# Nanobody edits against a Methanobacterium cofactor biosynthesis protein

The target was a dinitrogenase iron-molybdenum cofactor biosynthesis domain-containing protein from Methanobacterium.

Target sequence: MGDDQIKNILFPTEDEMGLNSPICPHFGKTPYLTLLKVEDDIIMDLKVFETQGRHAGGHATAAEVVLINDGDVVICGNLGGKAVEILGNGGVQVFSGANGTVSQAFHQWKNEDLKPGSLEPCTEGHH

Starting nanobody, numbered sequentially: DVQLQESGGGSVQAGGSLTLSCTASGLDLSSRITGWYRQAPGKERELIATILEGDVTSYKDSVQGRFIITRDNTGDNTKSTVTLQMNRLKPEDTAVYYCNTHPANSDERTWGQGTRVTVSS

Co-folded model of the target and the binder:
């Protein structure tokens, strides 16, 4: 019961419209993060968080919100080296090159259409 | 304490259809995440379909296009039903089917007792 792979997958998003939210192209400036809790590629929960990209969001950066929420995967458009390092040190896999909505980006990830390995700073892209 | 009751299980020939229902007493399912799991003989229980707030749905690939999860909250907030319409059933769909519900952002889960589905070839 429930011993299938459960993953918390986070997407930087422009708004709070869930699966229809557009991916925010800049991870570090994203106003929101949308979390999909996924079991065996099935969405079993959806949550939206404000991030420091909004003044009223307090001090939590996008990377901190990912870590606080036990993020396993980040799917984003573009992401800076500092964010890659922080997320990587926290055990988070990062995939870049996503576009469209959360739903579209999730599908791209499931189909392995995103840039795997190159985002864990392509230091090992051959594993 | 919230209780879930599954119903609608039974035996059917391959290619047939069944409709399962998950009814909650004392709980409004419209704001909760409800899922259908199944456990085939000798197998671990697996999640096959979910319905989230706003009627967002998600399906395991093996049932996509054949199974439809819906929720009925129209006009009655004291009794909610989540349904699983199962079409074009195959022998490998034979299992005990369980519904499960939990609030968003919570690990508090409520399970039903299960309903048996048998699909004969």
């Amino acid at each position: 019961m429930g011993d299938d792979q459960i993953k918390n997958i986070l997407f930087p998003t422009e708004d709070e419209m869930g699966l229809n939210s557009p991916i925010c192209p800049h991870f570090g400036k994203t106003p929101y993060l949308t979390l999909l809790k996924v079991e065996d590629d099935i969405i079993m929960d959806l949550k939206v968080f404000e991030t420091q990209g909004r003044h009223a969001g307090g001090h939590a950066t996008a990377a901190e919100v990912v870590l606080i929420n036990d993020g396993d995967v980040v799917i984003c458009g573009n992401l800076g080296g500092k964010a890659v390092e922080i997320l990587g040190n926290g055990g988070v896999q990062v995939f870049s090159g996503a576009n469209g909505t959360v739903s579209q980006a999730f599908h791209q990830w499931k189909n392995e259409d995103l840039k795997p390995g190159s985002l864990e700073p392509c230091t090992e892209g051959h594993h | 304490d919230v209780q879930l009751q599954e119903s609608g299980g039974g035996s059917v020939q391959a290619g047939g259809s069944l409709t399962l229902s998950c009814t909650a007493s004392g709980l409004d399912l419209s704001s909760r995440i409800t899922g259908w799991y199944r456990q085939a003989p000798g197998k671990e229980r697996e999640l096959i379909a979910t319905i989230l707030e706003g009627d967002v749905t998600s399906y395991k690939d093996s049932v996509q296009g054949r199974f439809i999860i819906t929720r009925d909250n129209t006009g009655d907030n004291t009794k909610s039903t989540v349904t699983l319409q199962m079409n074009r059933l195959k022998p490998e769909d034979t299992a005990v089917y369980y519904c499960n519900t939990h609030p968003a952002n919570s690990d508090e889960r409520t399970w039903g007792q299960g309903t048996r589905v048998t699909v004969s070839s």

All structures and effects on binding were predicted by a computer model, not measured.

## CDR2 and CDR3 along the target strand

The first step combined L52H and N105E. In CDR2, Leu52 had packed against target Ile43, while Asn105 in CDR3 had rested on target Lys47 and made a backbone hydrogen bond to target Asp45. The pair was expected to reduce affinity sharply, and no reliable complex emerged. Histidine may have been too polar for Ile43, or glutamate may have been repelled by Asp45.

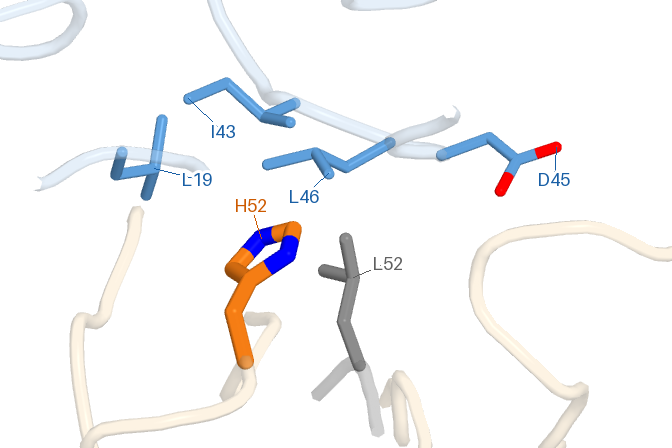
L52H near target Leu19, Ile43, Asp45 and Leu46, with the old side chain gray, the new one orange and target residues blue. These views use one predicted model apiece and draw its polar contacts as dashes; the text goes by what most predictions agree on, which may be fewer bonds.

Step 2 paired Y59D, where the tyrosine had only grazed target Ile42, with N105G at the hydrogen bond to target Asp45. This variant was more likely to bind, by the model, and became the best design so far. Asp59 remained peripheral. Gly105 kept the Asp45 bond and added a backbone-to-backbone hydrogen bond with target Leu46, suggesting that a residue without a side chain let CDR3 lie closer to the strand.

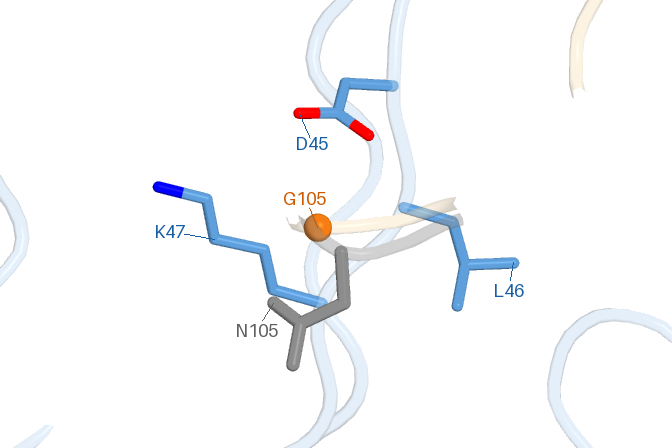
N105G near target Asp45, Leu46 and Lys47, with the old binder laid onto the new pose.

S58K and R109Y followed. Ser58 had packed on target Ile42 and hydrogen-bonded to the target Ile43 backbone, whereas Arg109 had just reached target Asp45. Predicted affinity was essentially unchanged, and neither edit was kept. Lys58 and Tyr109 only brushed target Lys110 and Met44, respectively. The binder shifted, moving Leu52 from target Ile43 to Leu46 and breaking the salt bridge between its Lys60 and target Asp40. The new arrangement apparently offset what was lost.

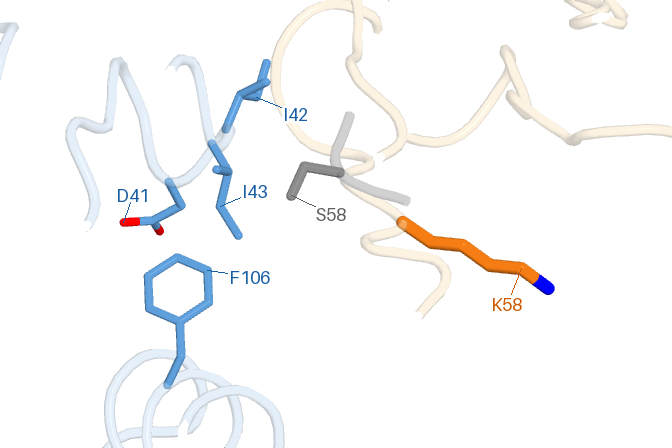
S58K near target Asp41, Ile42, Ile43 and Phe106.

## CDR1 and the flanking loops

Step 4 introduced I33T and R109G. Ile33 in CDR1 had packed against target Met44 and Asp45, and Arg109 had lain at the fringe of Asp45. By the model, binding became far less likely, with no dependable pose. The smaller, more polar threonine may have covered Met44 poorly, although glycine could also have loosened CDR3.

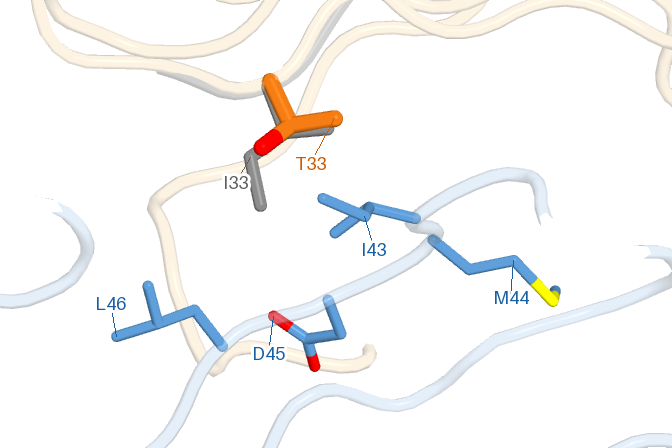
I33T near target Ile43, Met44, Asp45 and Leu46, with the variant laid onto the earlier design's pose.

Next came V56D, S58D and A104L. Val56 had packed on target Leu19, Ser58 had held target Ile42 and Ile43, and Ala104 had lightly touched target Asp45 and Leu46. Together the edits were expected to reduce affinity, and they were dropped. Asp58 kept the hydrogen bond to Ile43, Leu104 packed on Leu46, and Asp56 still lay against Leu19. Placing a charge against that hydrophobic leucine was one plausible cost.

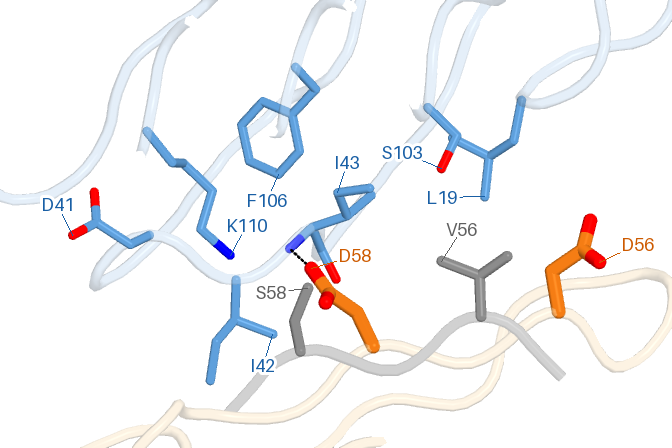
S58D and V56D near target Leu19, Asp41, Ile42, Ile43, Ser103, Phe106 and Lys110.

In step 6, D59E lengthened a residue that skimmed target Ile42, and G105R replaced the glycine bonded to target Asp45 and Leu46. A large reduction in affinity was predicted, and the model could not place the binder with confidence. Despite having a charge complementary to Asp45, arginine may have been too bulky for so close a backbone approach.

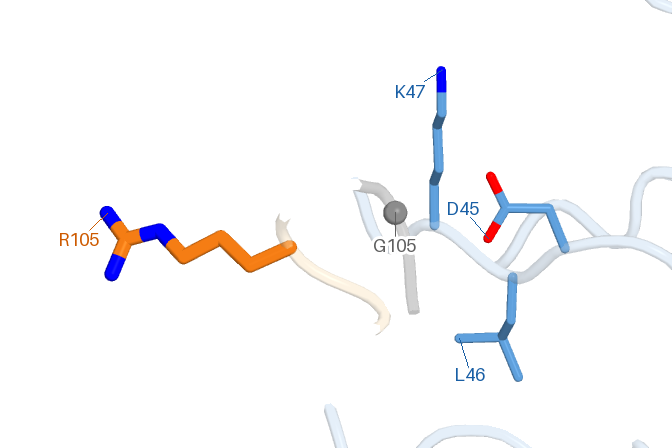
G105R near target Asp45, Leu46 and Lys47, with the variant laid onto the earlier design's pose.

Step 7 combined I33T with S58M, altering both the packing on target Met44 and Asp45 and the serine bonded to target Ile43. The variant was much less likely to bind, by the model, and had no credible pose. The recurrence of this result with Thr33 suggested a need for isoleucine there, but methionine's bulk or its inability to replace the serine hydroxyl could also have contributed.

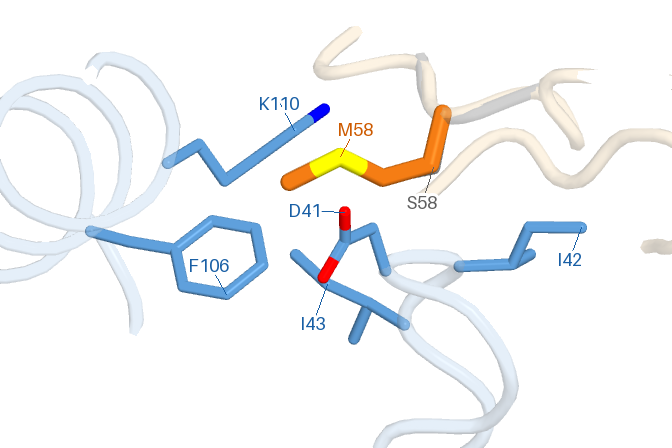
S58M near target Asp41, Ile42, Ile43, Phe106 and Lys110, with the variant laid onto the earlier design's pose.

## CDR2 and the target's hydrophobic patch

L52F and S58D made up step 8. Leu52 had packed on target Leu19 and Ile43, and Ser58 on target Ile42, with its hydrogen bond to Ile43. These edits were expected to enhance affinity, and both were carried forward. Phe52 spanned target Leu19 and Leu46, while Asp58 made only glancing contact with target Asp40 and Ile42. Binder Asp55 replaced Val56 against Leu19 and gained hydrogen bonds to Ser103 and His107 in the target helix. The broader aromatic surface and these new bonds may both have helped.

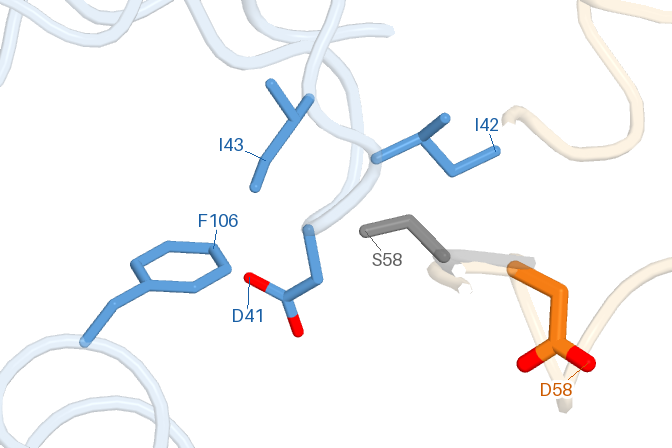
S58D near target Asp41, Ile42, Ile43 and Phe106.

Step 9 tested T34V and D59Y. Thr34 had made no lasting target contact, and Asp59 had packed on target Ile42, close to the like charge of target Asp40. The model rated binding less likely, so the edits were set aside. Val34 stayed clear of the target, and Tyr59 scarcely reached Ile42. In a shifted pose, several contacts formed, but binder Ile33, Thr50 and Asp55 lost their packing on target Met44, Ile42 and Leu19, respectively. That rearrangement may have outweighed any relief of charge repulsion.

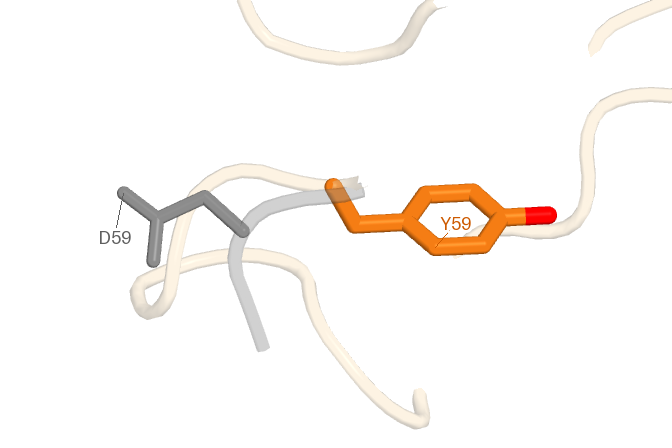
D59Y, with the old binder laid onto the new pose and no target residue close enough to be drawn.

T50V, G54F and V56I were then applied together. Thr50 had packed on target Ile42 and hydrogen-bonded to the target Ile43 backbone, while neither Gly54 nor Val56 had a stable contact. Affinity was expected to rise, making this the best design so far. Val50 retained the packing without the bond, Phe54 reached target Met17, and Ile56 lay on target Leu19 and Asn20. As the pose shifted, Phe52 gained Ile43 and Asp58 bonded to its backbone, though Asp55 lost its bond to target Ser103. Wider hydrophobic coverage probably explained the gain, which could not be assigned to one edit.

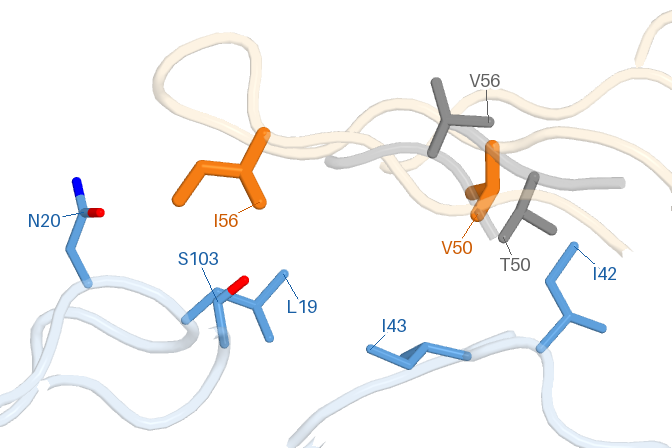
T50V and V56I near target Leu19, Asn20, Ile42, Ile43 and Ser103.

Step 11 comprised F52L, F54H and S106Y. Phe52 had covered target Leu19, Ile43 and Leu46, Phe54 had covered target Met17, and Ser106 had bordered target Asp45. The variant was far less likely to bind, by the model. Leu52 moved to target Met44, His54 found no stable partner, and Tyr106 stayed marginal. Binder Ile56 also left target Leu19 and Asn20. New framework contacts with target Glu39 apparently did not compensate for uncovering the hydrophobic patch.

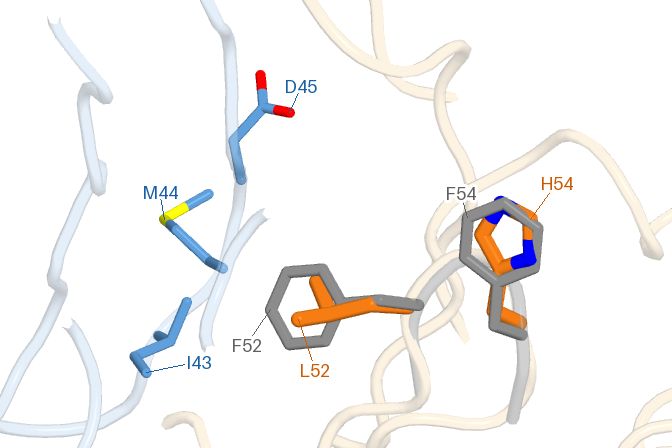
F52L and F54H near target Ile43, Met44 and Asp45, with the old binder laid onto the new pose.

In step 12, F52L and F54Y changed the same two phenylalanines, and D59Y replaced an aspartate at the edge of target Ile42 and Lys110. Expected affinity fell steeply. Leu52 and Tyr59 only grazed target Ile43 and Ile42, respectively, and Tyr54 had no persistent contact. Binder Ile56 lost target Asn20, and Ala104 lost target Leu46. Leucine may have been too small to bridge the patch, and the tyrosine hydroxyl may have suited target Met17 poorly.

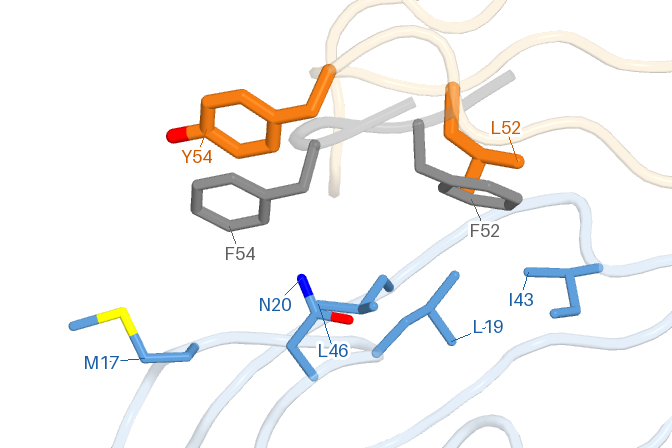
F52L and F54Y near target Met17, Leu19, Asn20, Ile43 and Leu46.

F52W and D59G came next, altering the ring on target Leu19, Ile43 and Leu46 and the aspartate beside target Ile42 and Lys110. They were expected to reduce affinity greatly, and no trustworthy complex was obtained. Tryptophan may have overfilled the space that phenylalanine occupied, or glycine may have made the binder's strand too flexible.

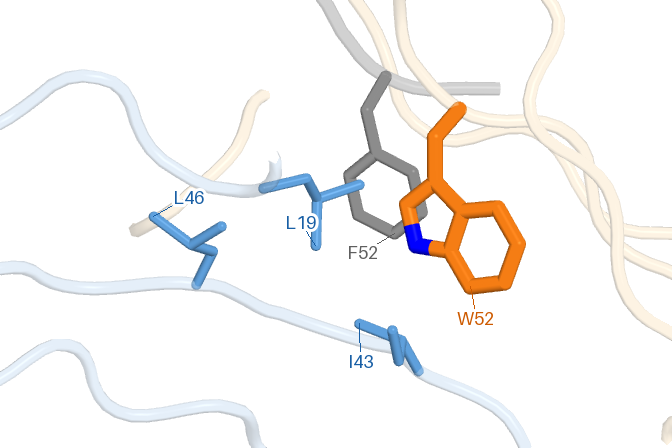
F52W near target Leu19, Ile43 and Leu46.

## The strand contacts and their surroundings

Step 14 brought together D58P, A104R and G105W. Asp58 had packed on target Ile42 and Ile43 and bonded to the Ile43 backbone. Ala104 had packed on target Leu46, and Gly105 had bonded to target Asp45 and Leu46. Binding was far less likely, by the model, which settled on no convincing pose. Proline could not have made the same hydrogen bond, and two large side chains probably crowded CDR3 away from the strand.

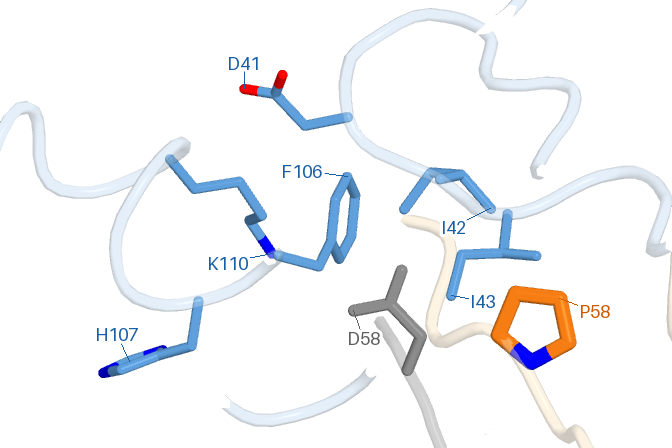
D58P near target Asp41, Ile42, Ile43, Phe106, His107 and Lys110.

Step 15 applied only F52L and F54Y, at the contacts with target Leu19, Ile43, Leu46 and Met17. The pair was expected to reduce affinity severely. Leu52 packed on target Ile43 and Met44, Tyr54 had no steady partner, and Ile56 again lost target Asn20. These two edits therefore sufficed for a large predicted loss without D59Y, probably by reducing hydrophobic coverage, although their separate shares remained unknown.

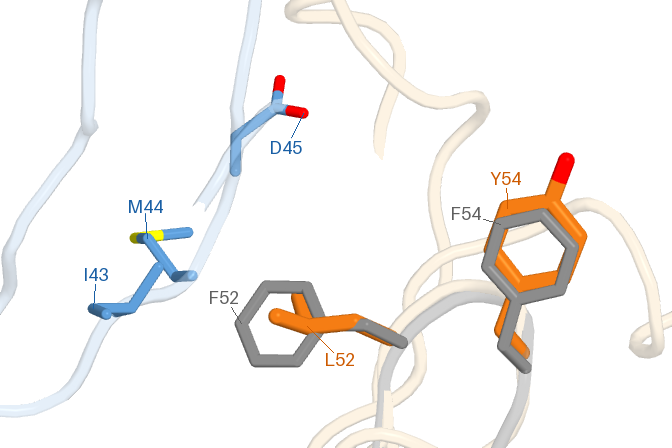
F52L and F54Y near target Ile43, Met44 and Asp45, with the old binder laid onto the new pose.

Step 16 paired D59Y with R109Q. Asp59 had skirted target Ile42 and Lys110, and Arg109 had skirted target Asp45. The model judged this variant more likely to bind, and both edits were kept. Tyr59 lightly touched target Asp41 and Ile42, while Gln109 had no lasting contact. These contacts did not explain the gain, and the contrast with step 9 suggested that the effect of Tyr59 depended on the surrounding sequence.

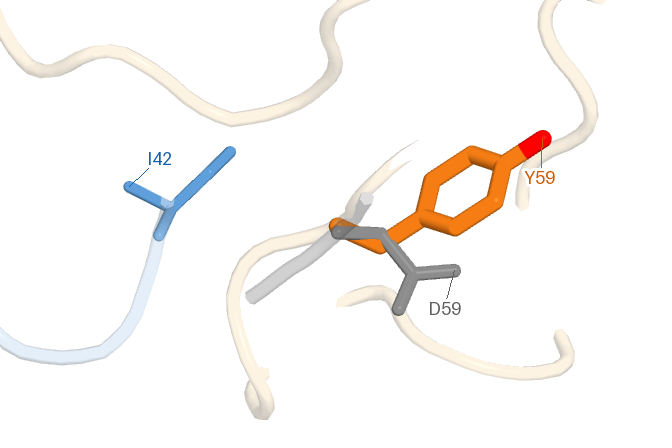
D59Y near target Ile42.

## The overall interface

The design from step 16 was the best overall. It carried T50V, L52F, G54F, V56I, S58D, N105G and R109Q, with position 59 restored to tyrosine. It had a confidently modelled interface and was far more likely to bind, by the model, than the starting nanobody.

Final sequence: DVQLQESGGGSVQAGGSLTLSCTASGLDLSSRITGWYRQAPGKERELIAVIFEFDITDYKDSVQGRFIITRDNTGDNTKSTVTLQMNRLKPEDTAVYYCNTHPAGSDEQTWGQGTRVTVSS

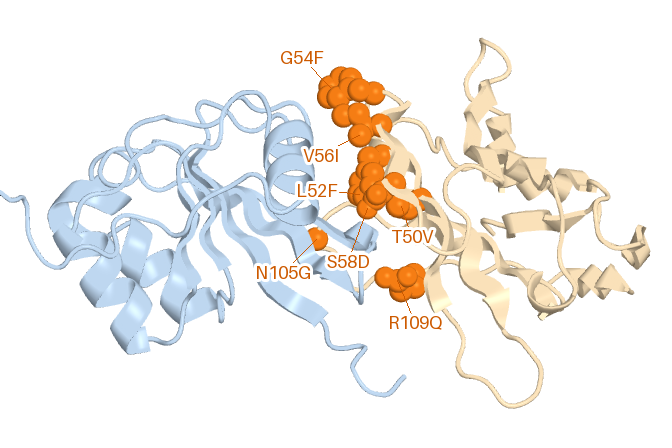
The whole final complex, with the target pale blue, the binder pale orange and side chains that differ from the start shown as orange spheres.

The predictions favored hydrophobic cover from CDR2: Phe52 across target Leu19, Ile43 and Leu46, Phe54 on target Met17 and Asn20, Ile56 on Leu19, and Val50 on target Ile42. Along the target strand, they favored a short hydrogen-bonding residue at binder position 58 beside the Ile43 backbone, and a compact CDR3, with Ala104 on Leu46 and Gly105 bonded to Asp45 and Leu46.

The favored design also kept Ile33 against target Asp45 and Leu47 against target Ile42 and Met44. Its Lys60 and Asp61 formed salt bridges with target Asp40 and Lys110, respectively. Those three framework residues were never varied, and positions 59 and 109 showed no clear preference.

Because edits always came in groups, the cautions apply to combinations. The predictions disfavored variants that replaced both phenylalanines, or that placed histidine or tryptophan at 52, aspartate at 56, methionine or proline at 58, threonine at 33, or a large or charged side chain at 105.